# Antibody Fv designs against the Acetobacter CI repressor

Target, the CI repressor from Acetobacter: MSIRSIIKRAGGPSKVARLLGIHHSAVIRWDNIPYERVIPLEEATGIPREELRPDLFKRTPKREARA

Starting Fv, with heavy (HC) and light (LC) chains each numbered sequentially: VH: EVQLVESGGGLVQPGGSLRLSCAASGFTLSDYAMNWVRQAPGKGLEWVGEIIHGDDPPTTHYAESVKGRFTISRDDSKNSLYLQMNSLKTEDTAVYYCARIYPPGPPGGGGKLYQGPWGQGTTVTVSS VL: DIVMTQTPLSLSVTPGQPASISCKSSQSVVDYDGNTFLNWVLQKPGQSPQRLIYEVSKRASGVPDRFSGSGSGTDFTLKISRVEAEDVGVYYCMQTLTNPTFGQGTKLEIK

Predicted complex (target, then binder):
Amino acid sequence: MSIRSIIKRAGGPSKVARLLGIHHSAVIRWDNIPYERVIPLEEATGIPREELRPDLFKRTPKREARA
Amino acid sequence: EVQLVESGGGLVQPGGSLRLSCAASGFTLSDYAMNWVRQAPGKGLEWVGEIIHGDDPPTTHYAESVKGRFTISRDDSKNSLYLQMNSLKTEDTAVYYCARIYPPGPPGGGGKLYQGPWGQGTTVTVSS
Amino acid sequence: DIVMTQTPLSLSVTPGQPASISCKSSQSVVDYDGNTFLNWVLQKPGQSPQRLIYEVSKRASGVPDRFSGSGSGTDFTLKISRVEAEDVGVYYCMQTLTNPTFGQGTKLEIK
């Protein structure tokens, strides 16, 4: 998922900037979501950290669970 | 070749209106944040405002000196940027540039930063 | 807004001699991620502004290596190792951490 697609899914660069308390000029120049922003953005948007930065967070295979 | 060409400048009386245009070629204008910057005669550069990419509808921001009087818009079908200037003051006399100031994230390029052009400018004179 | 202050406002330099321009910001232009949003722009006589330096020290395409940028935090410097006649113009520092702001400009002349 590209950075542009992720930011659009999060509600656009202006909303992301407001959610993170930063200026929109930073968001619109990102190549990737900065490491320090990943968890706050996950918490604000519900987008999993593994989708925000798949290079930094890998899904571990889940054991089959007995629900 | 990436180019920006401004037009629409002229002489206008205080309180009047004028609409500037900026035609982009060589890139898709709506993929980038676009800015208006002005330069009063004998003075330095002053940021006027921006329209950013990625929001729907597009988001604009303005310098305090022009907020409420100037409006930035974009026409994607014409690949053109506009500055609508209302309630003009003598202090608005300047050369107006459109520019791509922020490097965008690379739309398909691994790590390349695009630094955009400045247009050649269009002159607005607000005088009685 | 972040205020950008340039010194000197004017330079007169003999061709072949070095030049140095200082730019100070009223607050840090470094974001939490360590990126420094400090740029230099050159406006030659009768021309529109053109990019010169971005991210403190990175030269834009086509900019000769006699131009170098340095600094950190709030204090930045543009240096020209050997001034040439084509370097005449007004140099602006610009920050883009927030709404863009420019220094007052430094006019470089040849004597």
């Amino acid at each position: 998922m590209s950075i542009r697609s992720i930011i659009k899914r999060a509600g656009g660069p202006s909303k992301v900037a407001r959610l993170l308390g930063i200026h929109h000029s930073a968001v619109i120049r990102w190549d990737n979501i900065p490491y320090e922003r990943v968890i706050p953005l996950e918490e604000a948007t519900g987008i999993p950290r593994e989708e925000l930065r798949p290079d930094l967070f890998k899904r571990t295979p889940k054991r089959e669970a007995r629900a | 070749e990436v180019q920006l060409v401004e037009s629409g400048g002229g002489l206008v009386q205080p309180g009047g209106s004028l609409r500037l245009s900026c035609a982009a070629s060589g890139f898709t204008l709506s993929d980038y944040a676009m800015n208006w910057v002005r330069q009063a005669p004998g003075k330095g550069l002053e940021w006027v405002g921006e329209i950013i990419h990625g929001d729907d509808p597009p988001t604009t921001h303005y310098a305090e000196s022009v907020k409420g009087r100037f409006t930035i818009s974009r026409d994607d079908s014409k690949n053109s940027l506009y500055l609508q200037m209302n309630s003009l003051k003598t202090e608005d006399t300047a050369v107006y540039y459109c520019a791509r100031i922020y490097p965008p994230g690379p739309p398909g390029g691994g790590g390349k930063l695009y630094q955009g052009p400045w247009g050649q400018g269009t002159t607005v004179t607000v005088s009685s | 807004d972040i205020v950008m202050t340039q010194t000197p406002l004017s330079l007169s330099v003999t061709p072949g001699q070095p030049a140095s321009i200082s730019c100070k910001s009223s607050q840090s232009v470094v974001d939490y991620d360590g990126n420094t949003f400090l740029n230099w722009v050159l406006q030659k006589p009768g021309q529109s502004p053109q990019r010169l330096i971005y991210e403190v020290s990175k030269r834009a395409s086509g900019v000769p290596d006699r131009f170098s940028g340095s600094g950190s935090g709030t204090d930045f410097t543009l240096k020209i190792s050997r001034v040439e006649a084509e370097d005449v113009g007004v140099y602006y520092c610009m920050q883009t951490l927030t709404n863009p702001t420019f220094g007052q400009g430094t006019k470089l002349e040849i004597k």

Every structure and binding outcome described here is a computational prediction rather than a measurement.

## Design 1: HC D31Q/P106K, LC T98L

HC D31Q/P106K with LC T98L leaves predicted affinity about level, so the starting Fv remains the template. HC Gln31 and HC Lys106 form backbone hydrogen bonds with target Arg4 and Asp31, respectively. LC Leu98 rests against target His23 as threonine does, but LC Asn99 loses its hydrogen bonds to that histidine, possibly cancelling the gains.

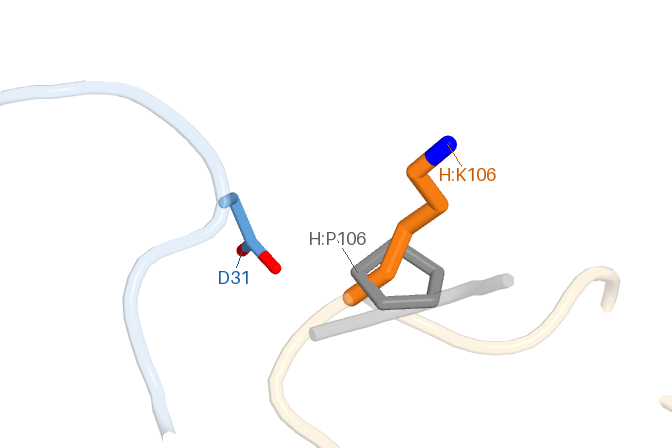
HC P106K beside target Asp31, with the old side chain gray, the new one orange and the target blue. Dashes in these pictures mark polar contacts in a single prediction; the discussion ignores those that don't recur across predictions.

## Design 2: HC D55I/G105N, LC T96S

HC D55I/G105N with LC T96S ranks far worse and yields no reliable pose. In the template, HC Asp55 hydrogen-bonds to the side chain and backbone of target Ser14, which an isoleucine side chain cannot do. That is a plausible cause, though the other mutations may contribute.

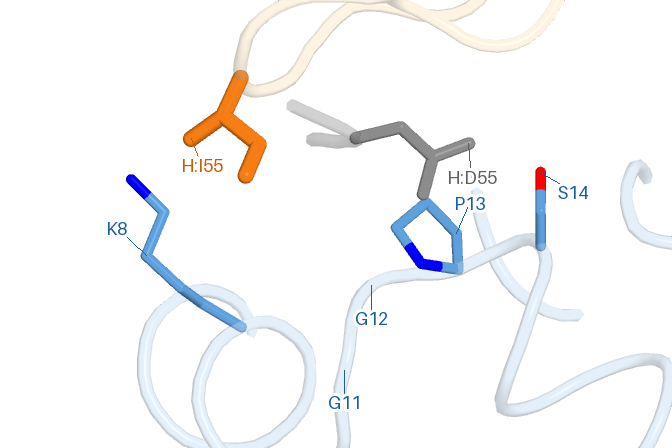
HC D55I laid onto the template's pose, near target Gly12, Pro13 and Ser14.

## Design 3: HC G54D

HC G54D alone ranks better and becomes the template. Where glycine only grazes target Gly12 and Pro13, aspartate lies against target Arg4 and Lys8 and forms a salt bridge with Arg4. Placing an acid beside this basic helix appears to outweigh the hydrogen bonds lost from HC Thr59 to target Ser14 and from LC Thr96 to target Arg29.

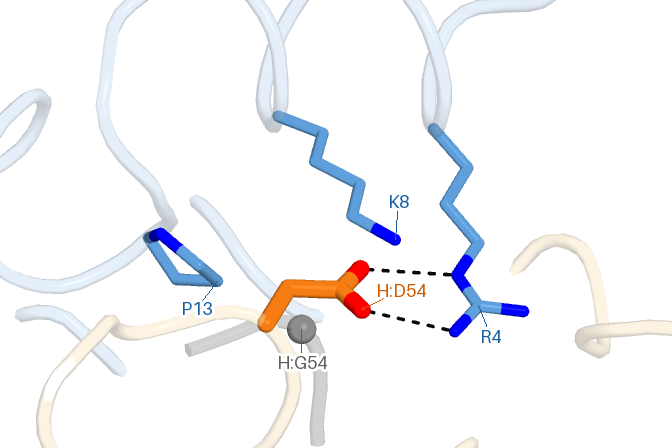
HC G54D with target Arg4, Lys8 and Pro13.

## Design 4: HC D55A/Y102K, LC D31G

Predicted affinity falls steeply with HC D55A/Y102K and LC D31G, and the complex cannot be modelled with confidence. Alanine removes the carboxylate that bonds to target Ser14, while lysine replaces a ring lying against target Ser25 and Ile28. Either could matter more than losing LC Asp31, which only brushes target Ala26.

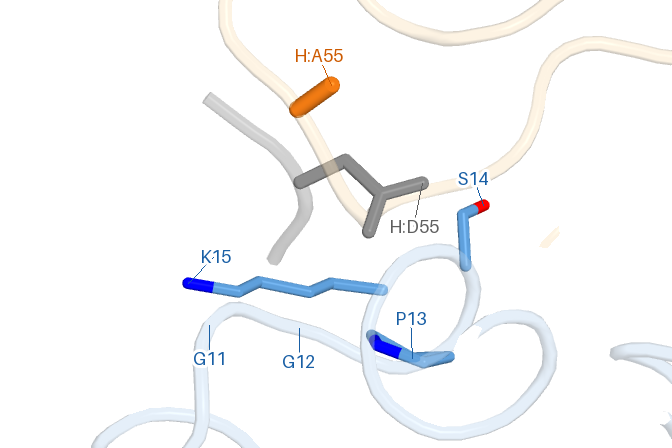
HC D55A placed on the template's pose, beside target Gly11 through Lys15.

## Design 5: HC I52V, LC Y32F/F37Y

HC I52V with LC Y32F/F37Y is a predicted loss. The shorter HC Val52 keeps target Pro13 and His24 but no longer reaches Ile28, which may loosen the hydrophobic packing. LC Phe32 adds target Glu36 to the existing Arg37 contact, and LC Tyr37 keeps the same partners as phenylalanine.

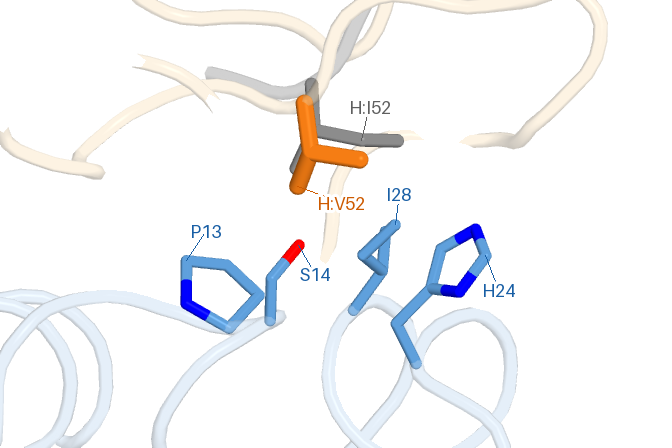
HC I52V among target Pro13, Ser14, His24 and Ile28.

## Design 6: HC H53Q/P103N/G108E

HC H53Q/P103N/G108E ranks higher, and all three mutations carry forward. Their own contacts explain little: HC Gln53 meets target Ile28 as histidine does, HC Asn103 stays peripheral, and HC Glu108 has no stable partner. The benefit may be indirect, since HC Asp54 gains target Pro13, HC Tyr102 gains target Arg29, and HC Thr59 recovers its bond to target Ser14.

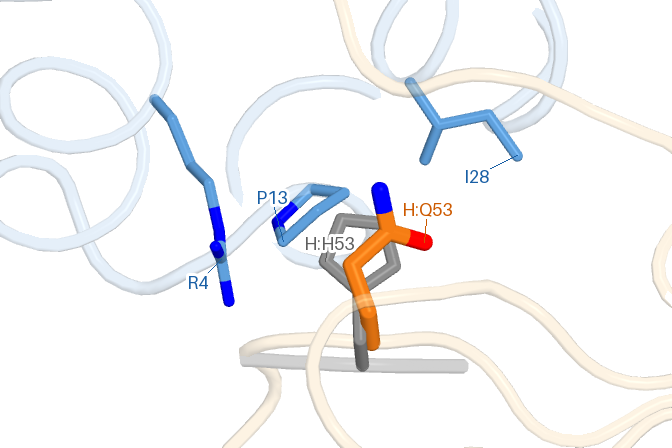
HC H53Q with target Arg4, Pro13 and Ile28.

## Design 7: HC D31Y/Q53D

HC D31Y/Q53D is predicted to bind far worse. Tyrosine removes the salt bridge that HC Asp31 now makes with target Arg4, and HC Asp53 lacks glutamine's contact with target Ile28. The pose shifts, and HC Asp54 also loses its bridge to target Arg4. Leaving that arginine without either acid probably accounts for part of the drop.

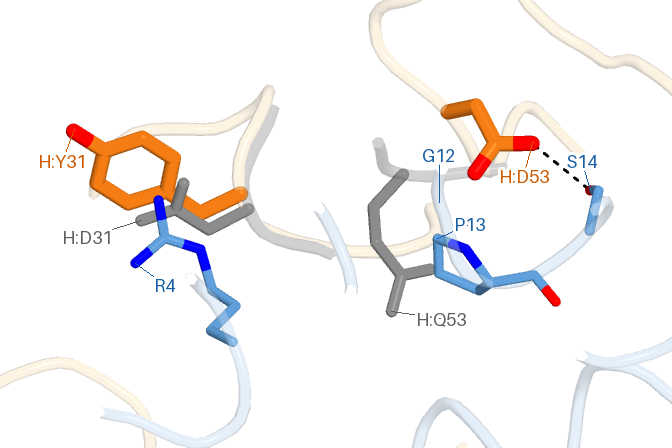
HC D31Y/Q53D near target Arg4, Gly12, Pro13 and Ser14, with the old binder laid onto the new pose.

## Design 8: HC P106Y, LC Y32W

Predicted affinity rises with HC P106Y and LC Y32W, making this the new template. Proline only skims target Asp31, whereas HC Tyr106 settles against target Ile3, Arg4, Ile7 and Ile28, a largely nonpolar patch suited to an aromatic ring. Neighboring HC Gly105 gains main-chain hydrogen bonds with target Ile28 and Arg29.

LC Trp32 trades tyrosine's contact with target Pro34 for Arg37, with which LC Asp33 now forms a salt bridge. The HC rearrangement looks larger, but neither mutation is tested alone.

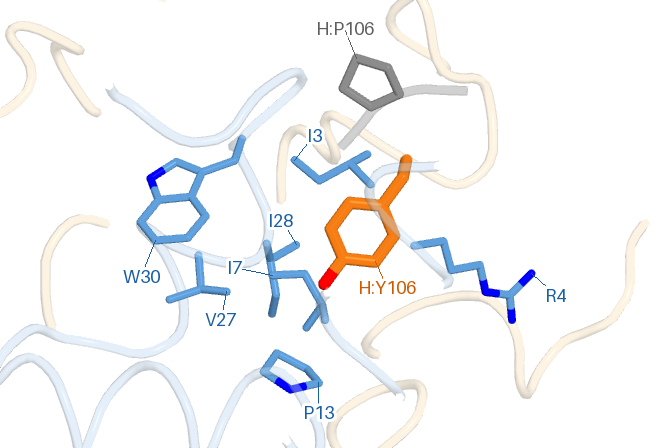
HC P106Y among target Ile3, Arg4, Ile7 and Ile28, with the old binder superimposed on the new pose.

## Design 9: HC T59R/P107W, LC F37D

HC T59R/P107W with LC F37D brings a large predicted loss. LC Asp37 forms a salt bridge with target Arg29 but gives up phenylalanine's packing across target Ser25, Ala26 and Arg29, and LC Glu55 loses its own bridge to that arginine. HC Arg59 also puts positive charge near target Arg18. These costs seem to exceed anything HC Trp107 gains against target Arg4 and Ile28.

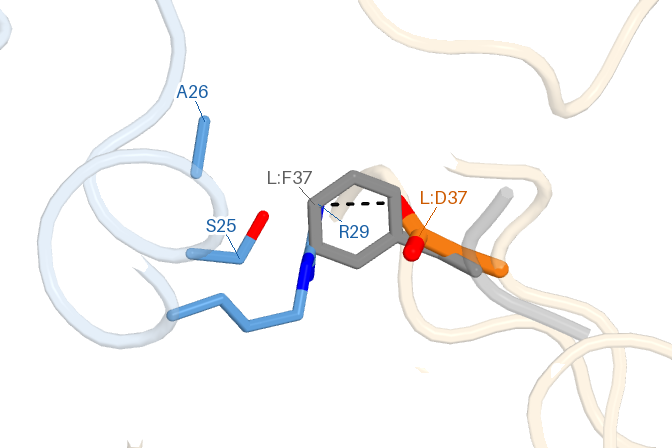
LC F37D with target Ser25, Ala26 and Arg29.

## Design 10: HC D31Y/P107G, LC T98K

HC D31Y/P107G with LC T98K ranks lower. HC Tyr31 still contacts target Arg4, but without aspartate's salt bridge. The other two sites contribute little contact before or after, although replacing proline with glycine may slacken the loop. LC Phe37 also slips off target Ser25 and Ala26, so several causes are possible.

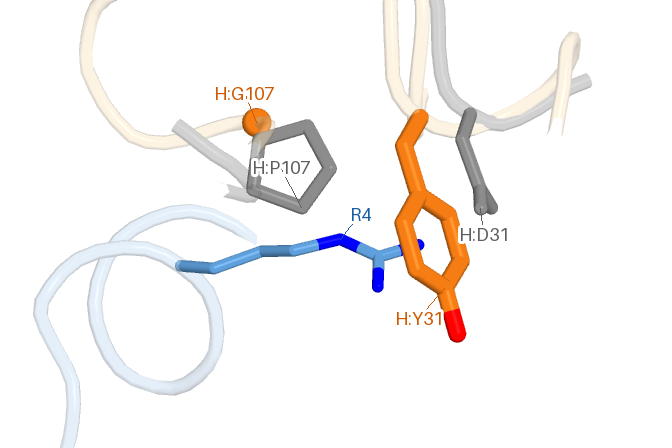
HC D31Y/P107G with target Arg4.

## Design 11: HC D54W/Y102W

With HC D54W/Y102W, predicted affinity falls sharply and no dependable pose emerges. HC Trp54 cannot supply the charge that pairs with target Arg4, and HC Trp102 may be too bulky for tyrosine's place against target Ser25 and Ile28.

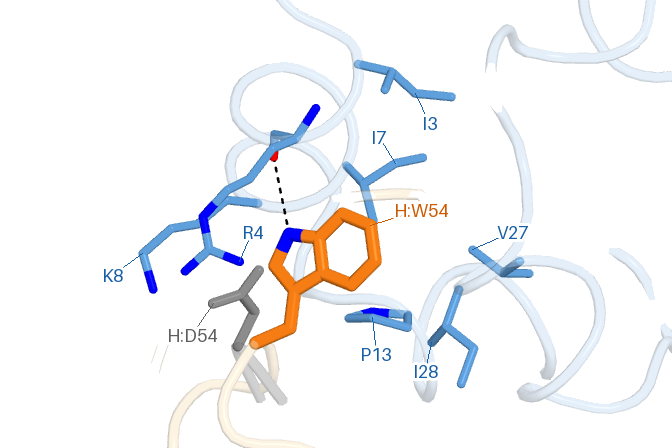
HC D54W with target residues including Arg4, Lys8 and Pro13.

## Design 12: HC Q53N, LC D33N

HC Q53N with LC D33N is predicted to bind worse. The shorter HC Asn53 hardly reaches target Ile28, and neutral LC Asn33 loses both the contact with target Pro34 and the bridge to target Arg37. HC Tyr106 also leaves target Ile7 and Ile28. A new salt bridge between HC Asp54 and target Lys8 apparently fails to compensate.

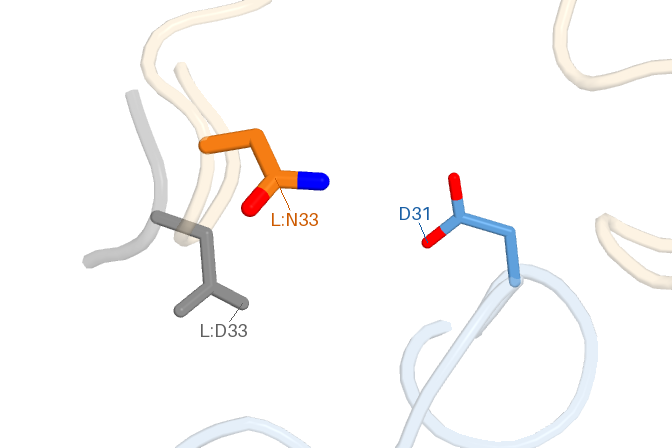
LC D33N and target Asp31, with the old binder laid onto the new pose.

## Design 13: HC D54Y

HC D54Y by itself ranks far lower. Tyrosine hydrogen-bonds to target Arg4 and lies against Arg4, Lys8 and Pro13, but the salt bridge is gone. Elsewhere, HC Asp31, Ile52 and Tyr106 lose packing with target Arg4, Ile28 and Ile7, respectively. This single mutation suggests that the site favors a compact acid over a broad ring.

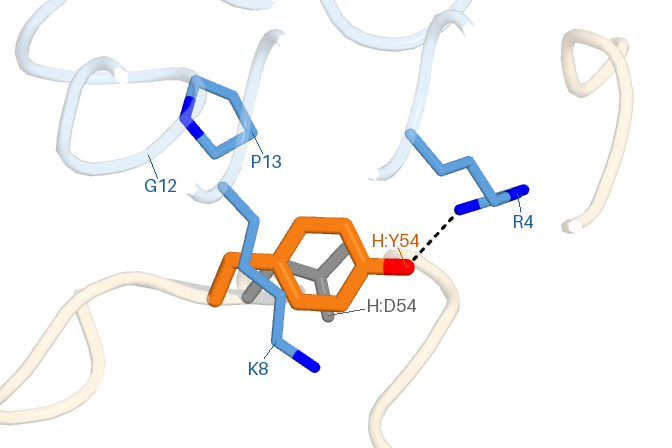
HC D54Y with target Arg4, Lys8, Gly12 and Pro13.

## Design 14: HC P104F/Y106D, LC N99Y

HC P104F/Y106D with LC N99Y gives a heavy predicted loss. HC Asp106 makes no lasting contact, vacating tyrosine's patch around target Ile3, Ile7 and Ile28. A small charged group suits those isoleucines poorly, making this the likeliest cause, though it is not isolated. HC Phe104 stays marginal, and LC Tyr99 gains packing against target His23.

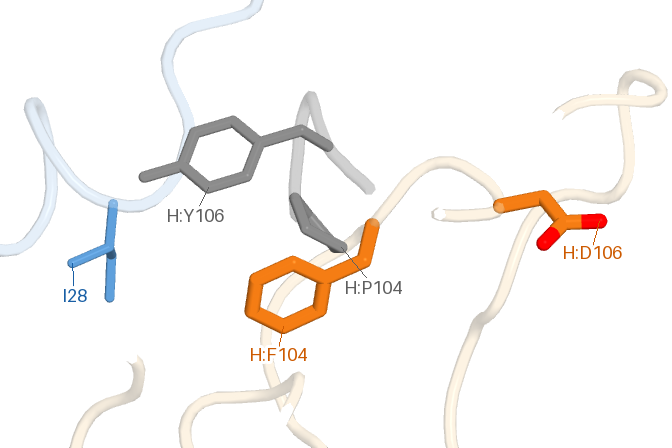
HC P104F/Y106D and target Ile28, with the old binder superimposed on the new pose.

## Design 15: HC D54E/G105N, LC D33L

HC D54E/G105N with LC D33L ranks far worse, without a trustworthy pose to inspect. HC Glu54 keeps the charge but lengthens the side chain, HC Asn105 may distort the backbone that bonds to target Ile28 and Arg29, and LC Leu33 cannot form a salt bridge with target Arg37. Their effects cannot be separated.

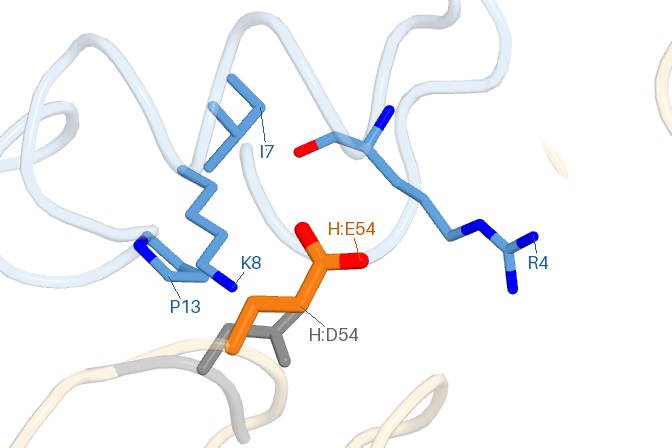
HC D54E with target Arg4, Ile7, Lys8 and Pro13.

## HC H53Q/G54D/P103N/P106Y/G108E, LC Y32W

Design 8 is the best overall, carrying HC H53Q/G54D/P103N/P106Y/G108E and LC Y32W. It ranks far better than the starting Fv, and its interface is predicted with moderate confidence.

Its sequence: VH: EVQLVESGGGLVQPGGSLRLSCAASGFTLSDYAMNWVRQAPGKGLEWVGEIIQDDDPPTTHYAESVKGRFTISRDDSKNSLYLQMNSLKTEDTAVYYCARIYNPGYPEGGGKLYQGPWGQGTTVTVSS VL: DIVMTQTPLSLSVTPGQPASISCKSSQSVVDWDGNTFLNWVLQKPGQSPQRLIYEVSKRASGVPDRFSGSGSGTDFTLKISRVEAEDVGVYYCMQTLTNPTFGQGTKLEIK

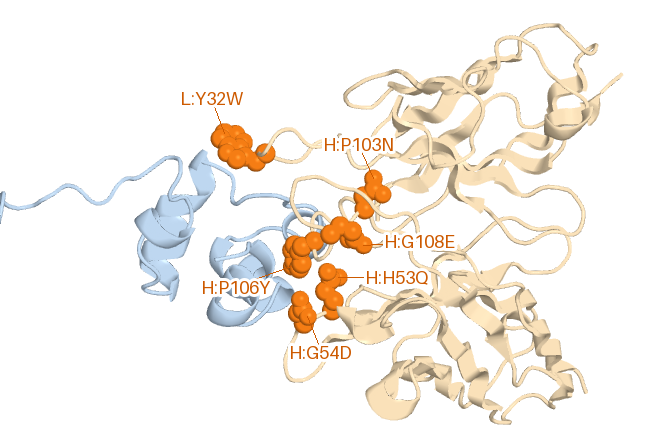
The whole final complex, with the target pale blue, the binder pale orange and side chains that differ from the start as orange spheres.

## What this target wants from a binder

The predictions favor acids facing target Arg4 and Lys8. HC Asp54 has the firmest support, ranking above both glycine and tyrosine in single mutations. Combined mutations also argue for keeping HC Asp31 beside target Arg4, HC Asp55 bonded to target Ser14, and LC Asp33 paired with target Arg37.

Around target Ile28, the models favor side chains long enough to pack closely: HC Ile52, Gln53, Tyr102 and Tyr106, the last also covering target Ile3 and Ile7. Glycine appears to suit HC position 105, where the backbone meets the target. Target Arg29 is best served by the ring of LC Phe37 alongside the acid of LC Glu55, while LC Trp32 lies against target Arg37. HC Glu50 and His61 meet target His24 but are never varied.

The predictions disfavor aromatics at HC positions 31 and 54, shorter side chains around target Ile28, charged replacements for packing rings, and possibly positive charge near target Arg18. Most of these cautions come from grouped mutations and remain tentative. A new contact or salt bridge does not ensure a predicted gain when it displaces well-matched packing or charge pairing.